# Nanobody variants against a DUF4248 domain protein from *Porphyromonas macacae*

Target, DUF4248 domain-containing protein (the sequence may be one domain of it): MEKASNRQYGPERAMLEFRAYTFKELAGTYFPKHDPRQASRNLNNLIKSDSELHNVLRSHGWKPGRRLLTPLQVSVIGQYLGRPEEFFEIFGQ

Starting binder, a nanobody (VHH) of 114 residues: DVQLQESGGGLVQAGGSLRLSCAASGSILSFLEVGWWRQAPGKEREFVARILLNGRIRLADSVKGRFTISIDSAENTLALQMNRLKPEDTAVYYCFAMNSDQYWGQGTQVTVSS

Numbering is sequential along each chain, so the nanobody positions do not follow an antibody numbering scheme.

## The site

The nanobody sits on a mostly helical surface of the target that offers three kinds of ground. One is greasy: L46, L81, F87, I90 and F91 on helices, with F31 on a loop. One is charged: D50 on a loop and E52 and E86 on helices are acidic, while R41 and K48 on helices and R83 on a loop are basic. The third is polar: Q38, N42, N45 and S49, all on helices.

In the starting design, CDR1 places L32 against target F31, N42 and F91, and E33 hydrogen-bonds to S49. CDR2 carries most of the charge. R50 and R58 form salt bridges with D50, R58 also pairs with E52, and R56 pairs with E86 while lying close to the like-charged R83. Between them, L52 and L53 cover L81, I90 and F91, and N54 hydrogen-bonds to E86 and to the backbone of L81. In CDR3, M98 rests on N45, L46 and S49, the backbones of N99 and S100 hydrogen-bond to the target, and D101 pairs with R41.

Structures and outcomes alike are computed, not measured: each effect comes from comparing how a structure prediction model rates the interfaces of two designs. Whether any of these nanobodies really binds is unknown. Each variant below is compared with the template, meaning the best design so far.

## 1. E33G, N99D and Q102D

This variant combines E33G in CDR1 with N99D and Q102D in CDR3. The predicted effect is positive, and the variant becomes the template. E33 gives up its hydrogen bond to target S49, and G33 has no lasting contact of its own. D99 keeps the backbone hydrogen bond to N45 that N99 made, which is possible because that bond does not use the side chain. D102 only grazes N45, where Q102 touched nothing. Elsewhere, L52 now also meets L46, and S100 hydrogen-bonds to Q38. These contacts do not show which of the three substitutions helps.

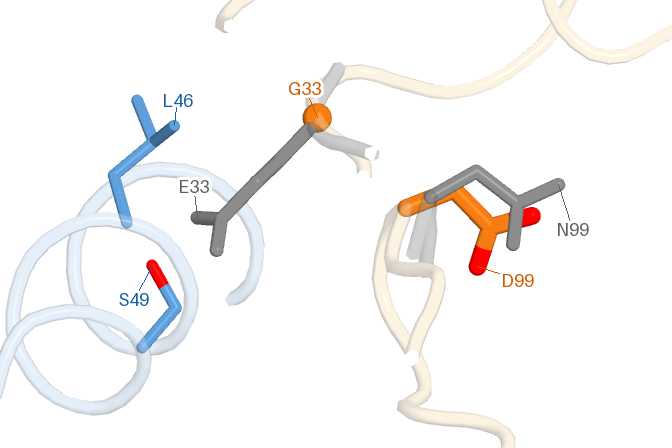
Close-up of E33G and N99D near target L46 and S49, with the old side chains in gray, the new ones in orange and the target's residues in blue. Each close-up shows one of several predicted models, with close polar atoms joined by dashes; the description keeps to bonds found in a majority of the models.

## 2. L53S, N54T and S100D

Two neighbors in CDR2 change here, L53S and N54T, together with S100D in CDR3. Predicted affinity falls steeply, and the template stays as it was. In the template, L53 lies against I90 and F91, N54 hydrogen-bonds to E86 and to the backbone of L81, and S100 hydrogen-bonds to Q38 and, through its backbone, to N45. The model finds no reliable placement for the variant, so its new contacts cannot be read. A likely contributor is L53S, which puts a small polar side chain where a greasy one met greasy residues, but the three changes are not separated.

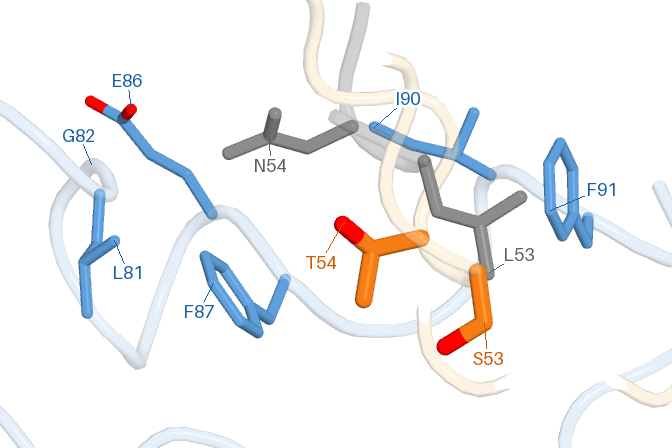
Close-up of L53S and N54T with target L81, G82, E86, F87, I90 and F91.

## 3. D101R

A single substitution in CDR3 swaps an acidic side chain for a basic one. Computed binding goes down by a wide margin, so the template is kept. In the template, D101 has only a marginal contact with target N45, and the variant has no trustworthy pose to compare it with. The contacts alone therefore do not explain so large a loss. Charge offers a tentative reason: R41 of the target is nearby, and D101 paired with it in the starting design, so an arginine here may be repelled.

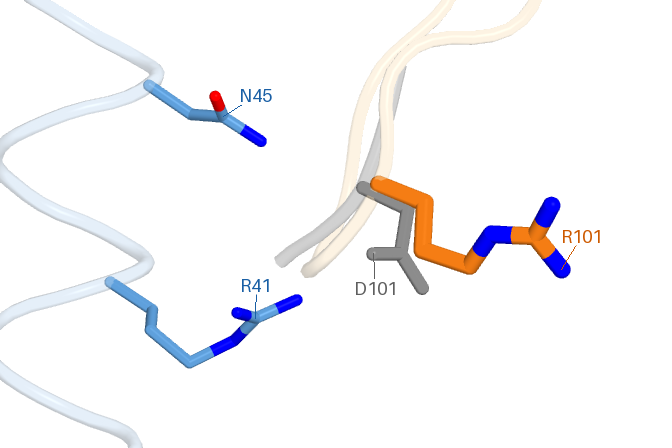
Close-up of D101R, laid onto the earlier design's pose, with target R41 and N45.

## 4. L52Y, N54D and R56T

All three substitutions fall in CDR2. The predicted effect is strongly negative, and the variant is dropped. The template has L52 against L46 and L81, N54 hydrogen-bonded to E86 and to the backbone of L81, and R56 over G82 in a salt bridge with E86. None of the replacements is placed with confidence. The charge change is unfavorable on paper, since R56T removes a positive partner of E86 while N54D adds a negative charge beside it. How much each substitution contributes, L52Y included, stays open.

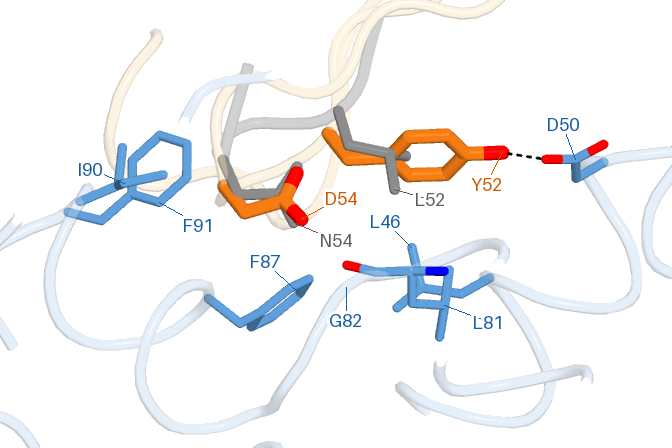
Close-up of L52Y and N54D with target L46, D50, L81, G82, F87, I90 and F91.

## 5. L53I

This substitution in CDR2 exchanges one greasy side chain for another of the same size but different branching. Predicted affinity rises, and I53 enters the template. L53 rested on I90 and F91; I53 rests on F87 and I90. The backbone of S100 also gains a hydrogen bond to N42. As the only change, L53I can be credited with the gain. Isoleucine probably suits this spot because it stays fully apolar among apolar neighbors, though the contacts do not show why it does better than leucine.

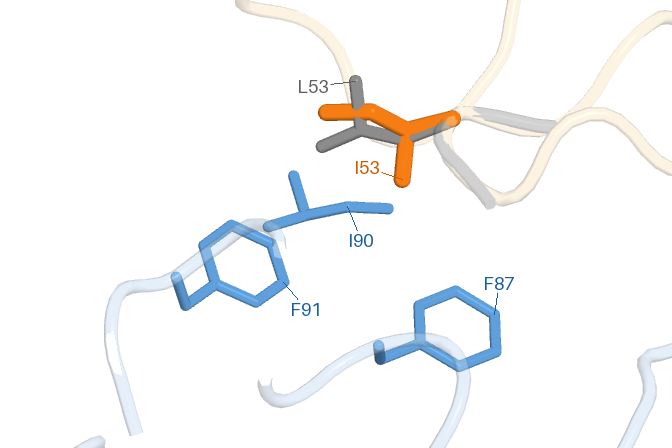
Close-up of L53I with target F87, I90 and F91.

## 6. G33L and I53A

Here G33L enlarges a CDR1 position while I53A trims one in CDR2. Computed binding goes down, though not drastically, and the template holds. L33 makes only fleeting contact with L46 and S49. A53 still reaches F87, I90 and F91, but with a much smaller side chain, which plausibly buries less greasy surface. Contacts also vanish elsewhere: W37 leaves S49, F47 leaves D50 and L52 leaves L46. The pair is not separated, so neither substitution can be blamed alone.

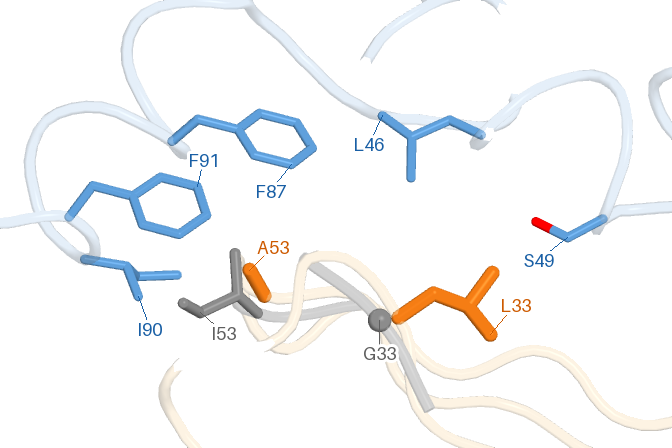
Close-up of G33L and I53A with target L46, S49, F87, I90 and F91.

## 7. L52E and R56T

Both substitutions are in CDR2, one adding a negative charge and the other removing a positive one. The predicted effect is negative and large, so nothing is carried forward. L52 sits against L46 and L81 in the template, and R56 pairs with E86 and covers G82. The variant's pose is too uncertain to give new contacts. A charged glutamate is a poor match for two leucines, and losing R56 leaves E86 without its salt bridge. Either could account for the drop.

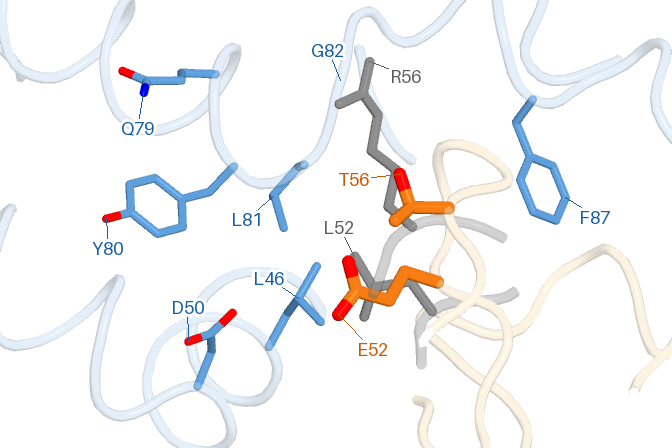
Close-up of L52E and R56T with target L46, D50, Q79, Y80, L81, G82 and F87.

## 8. L32E, L52F and S100H

This variant touches all three loops, with L32E in CDR1, L52F in CDR2 and S100H in CDR3. Predicted affinity drops sharply, leaving the template in place. L32 lies against F31, N42 and F91, L52 against L46 and L81, and S100 hydrogen-bonds to Q38 and, through its backbone, to R41, N42 and N45. No dependable pose replaces these contacts. The most suspect change is L32E, which sets a charge against two phenylalanines, but the other two may matter as well.

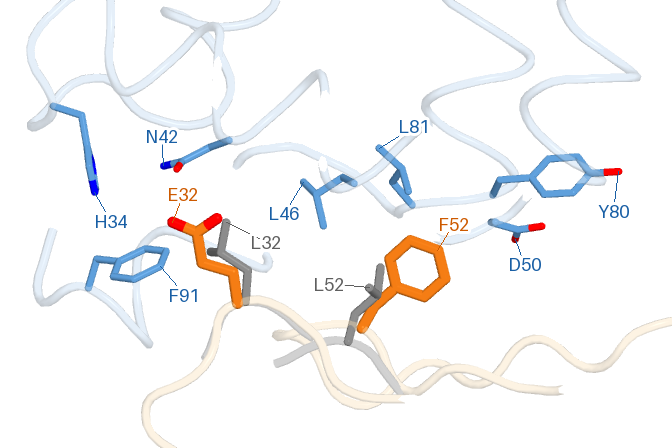
Close-up of L32E and L52F, laid onto the earlier design's pose, with target H34, N42, L46, D50, Y80, L81 and F91.

## 9. I53G and R56T

Two CDR2 side chains shrink together. Computed binding goes down heavily, and the template is unchanged. This time the new contacts are visible. I53 loses its hold on F87 and I90, and G53 has only a backbone-to-backbone hydrogen bond with F91. T56 rests on L81 but no longer pairs with E86. L52 picks up F87, yet N54 loses its hydrogen bond to E86, and the backbones of S100 and D101 lose theirs to N42 and N45. The variant gives up both greasy cover and a charge pair, a reasonable explanation that does not divide the loss between them.

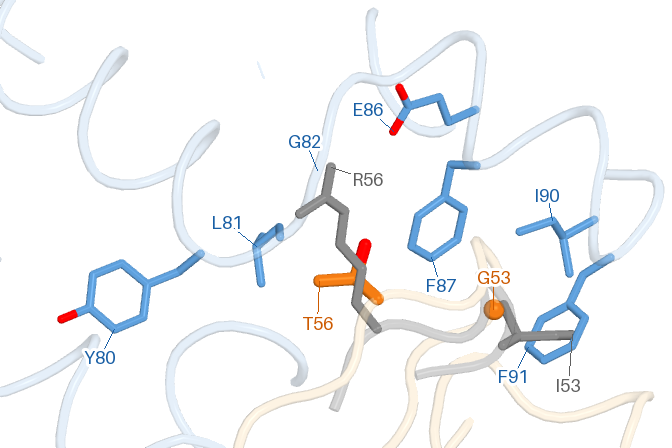
Close-up of I53G and R56T with target Y80, L81, G82, E86, F87, I90 and F91.

## 10. R56G

R56G removes a whole side chain from CDR2 and changes nothing else. The predicted effect is strongly negative, and R56 stays in the template. R56 covers G82 and forms a salt bridge with E86, despite the like charge of R83 close by. G56 has no lasting contact with the target, and the new contact between S100 and R41 does not make up for it. Because the substitution stands alone, the loss belongs to it, most likely through the missing charge pair with E86.

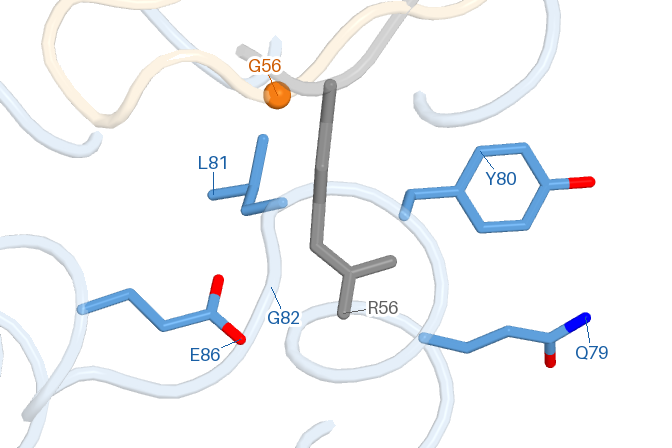
Close-up of R56G with target Q79, Y80, L81, G82 and E86.

## 11. N54D and R56T

These two CDR2 substitutions both make the loop more negative. Predicted affinity falls far below the template, which remains. N54 hydrogen-bonds to E86 and to the backbone of L81, and lies against E86 and F87; R56 pairs with E86. The variant has no settled pose. Opposite the acidic E86, it swaps a neutral side chain for an acid and a basic one for a neutral one, so repulsion is a plausible cause. As R56G alone is very costly, the share due to N54D cannot be judged.

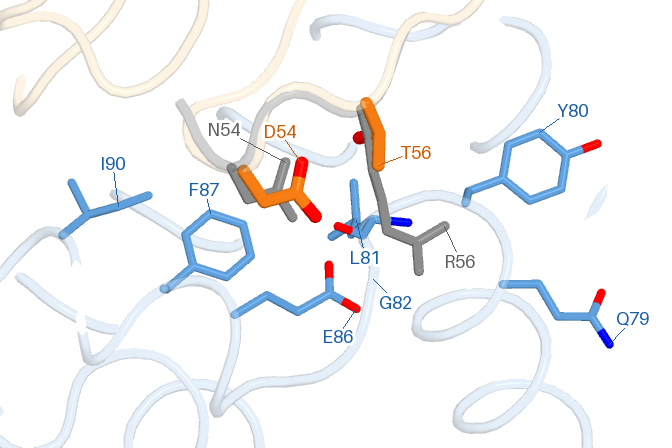
Close-up of N54D and R56T, laid onto the earlier design's pose, with target Q79, Y80, L81, G82, E86, F87 and I90.

## 12. L32I and M98I

One greasy residue in CDR1 and one in CDR3 each become isoleucine. The predicted effect is positive, and both substitutions join the template. I32 keeps the contacts of L32 with F31, N42 and F91 and adds L46. I98 stays on N45 and L46 but lets go of S49, while S100 now also rests on R41. Both positions keep an apolar side chain near L46, which fits the greasy character of that patch. The variant does not show which of the two brings the gain.

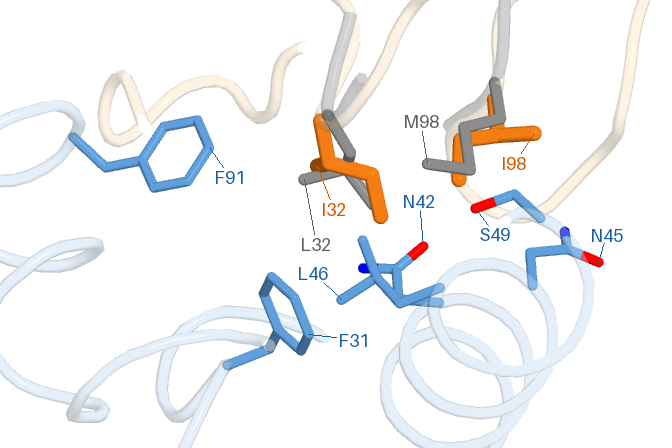
Close-up of L32I and M98I with target F31, N42, N45, L46, S49 and F91.

## 13. I53W and R58Y

Two CDR2 positions receive aromatic side chains. Computed binding goes down by a large amount, and the template stands. I53 now rests on F87, I90 and F91, while R58 pairs with D50 and E52 and also lies against Y80. The variant cannot be placed reliably. Tryptophan is apolar enough but much bulkier than isoleucine, and tyrosine cannot offer the positive charge that answers two acids. Either change could be at fault.

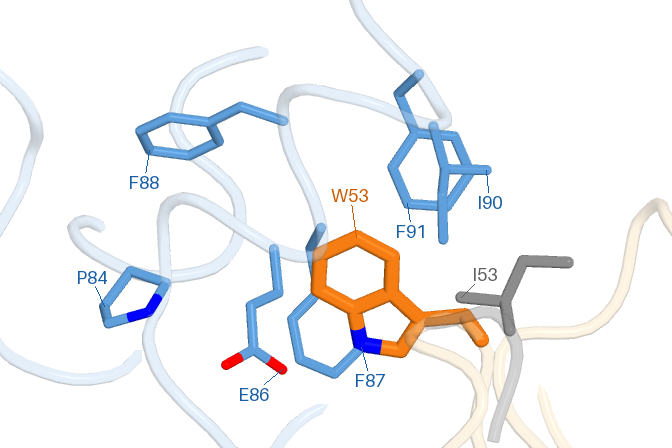
Close-up of I53W, laid onto the earlier design's pose, with target P84, E86, F87, F88, I90 and F91.

## 14. I53W, R58Y and I98N

The previous pair returns with I98N added in CDR3. Again the predicted effect is strongly negative, and the template is kept. Besides the contacts of I53 and R58 already described, the variant puts at risk those of I98 with N45 and L46. The pose is once more unreliable. Asparagine is a weaker partner than isoleucine for L46, but as the pair already fares very badly without it, I98N cannot be assessed here.

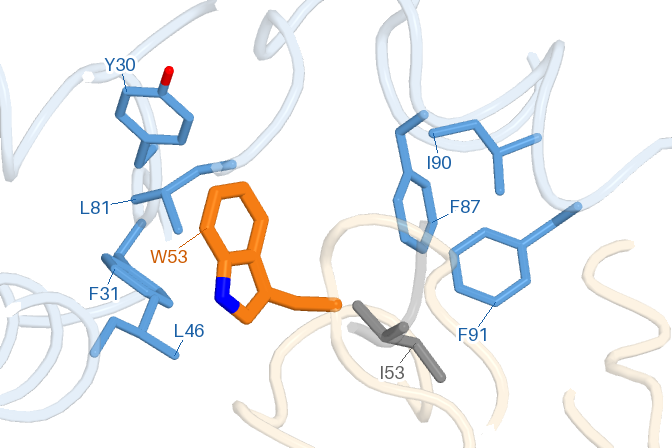
Close-up of I53W with target Y30, F31, L46, L81, F87, I90 and F91.

## 15. L29S, I98M and D102Q

This variant restores two earlier CDR3 residues, M98 and Q102, and adds L29S in CDR1. The predicted effect is neutral, so the template is not replaced. Neither L29 nor S29 has a lasting contact with the target. M98 regains S49 while keeping N45 and L46, and Q102 hydrogen-bonds to N45, which D102 only grazes. Against that, S100 no longer rests on Q38. The extra contacts bring no predicted gain, and small opposing effects could be hidden in the sum.

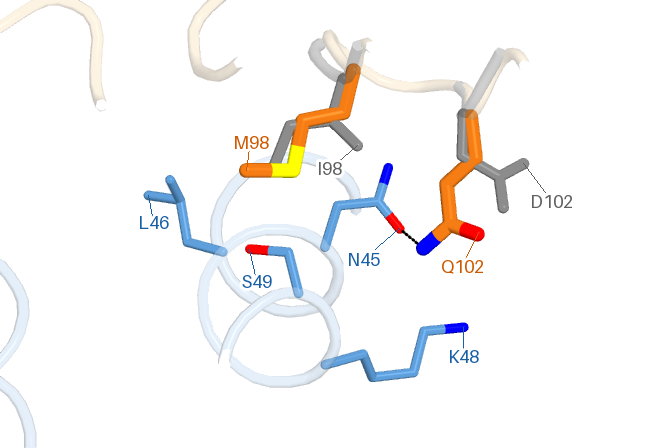
Close-up of I98M and D102Q with target N45, L46, K48 and S49.

## 16. R58I and F96V

R58I in CDR2 takes away a charge, and F96V in CDR3 takes away an aromatic ring. Predicted affinity falls severely, and the template remains. R58 pairs with D50 and E52 and lies against Y80, while F96 rests on S49. The model offers no firm pose for the replacements. Isoleucine cannot pair with the two acids, which probably hurts, but the effect of F96V is not separated from it.

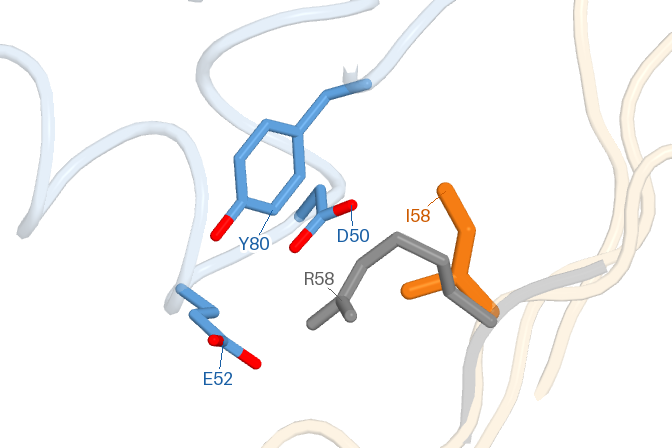
Close-up of R58I, laid onto the earlier design's pose, with target D50, E52 and Y80.

## 17. F96Q

F96Q, alone this time, puts a polar side chain in place of the CDR3 phenylalanine. Computed binding goes down strongly, and F96 is retained. F96 rests on S49, whereas Q96 just reaches it. The surroundings shift too: R50 loses its hydrogen bond to the backbone of Y80, and L52 and I98 both leave L46, although I98 gains S49 and R56 gains L81. The loss belongs to this one substitution, and the lost size and aromatic character of F96 may be what unsettles its neighbors.

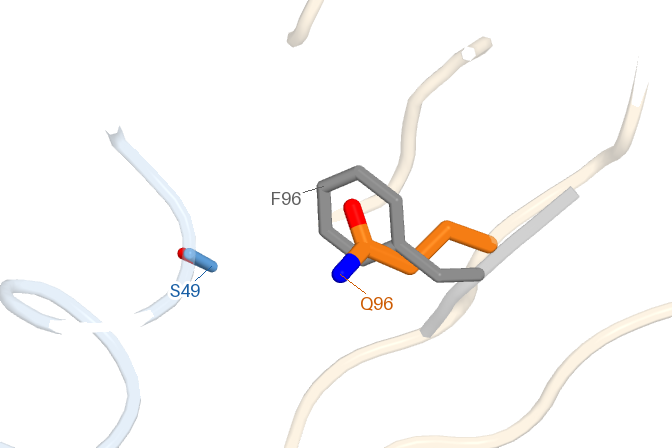
Close-up of F96Q with target S49.

## The final design

The best design overall is the template that came out of variant 12. It differs from the starting nanobody by L32I, E33G, L53I, M98I, N99D and Q102D, and its predicted affinity is far higher than that of the start. The model is confident in its interface.

Final binder: DVQLQESGGGLVQAGGSLRLSCAASGSILSFIGVGWWRQAPGKEREFVARILINGRIRLADSVKGRFTISIDSAENTLALQMNRLKPEDTAVYYCFAIDSDDYWGQGTQVTVSS

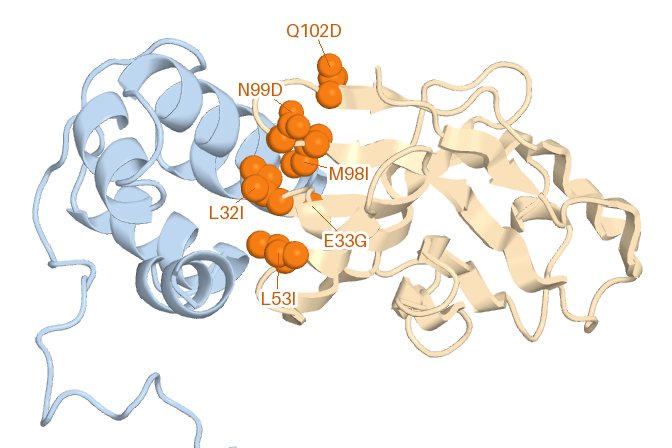
The whole final complex, with the target in pale blue, the binder in pale orange and the side chains that differ from the start as orange spheres.

## What this target wants from a binder

The predictions favor a CDR2 that joins positive charge to compact greasy side chains. R56 is the clearest case: removing it alone is very costly, and every variant with R56T also fares very badly. It should stay basic to answer E86. R58 probably needs its positive charge for D50 and E52, though it was only replaced alongside other residues. Added acid near E86 looks unwise, but N54D was never tried without R56T, so N54 is best kept rather than declared essential.

Position 53 favors isoleucine over leucine against F87, I90 and F91. Serine, alanine, glycine and tryptophan all appear in losing variants, each with other changes, which hints that the side chain should be apolar and mid-sized. L52 is best left as leucine: tyrosine, glutamate and phenylalanine all come with large losses, though never alone.

Positions 32 and 98 suit apolar side chains near L46. Isoleucine at both came with a predicted gain, and methionine at 98 appears tolerable. F96 should stay, since glutamine alone in its place is very costly despite the modest contact with S49. D101 should not become arginine. S100 is worth keeping for its hydrogen bonds, with the caution that its replacements were never isolated.

Some positions are more forgiving. E33 could give up its hydrogen bond within a variant that gained overall, and position 102 appears to accept aspartate or glutamine. The broader lesson is that a count of contacts is a poor guide here: what the predictions reward is matching charge to charge and greasy surface to greasy surface.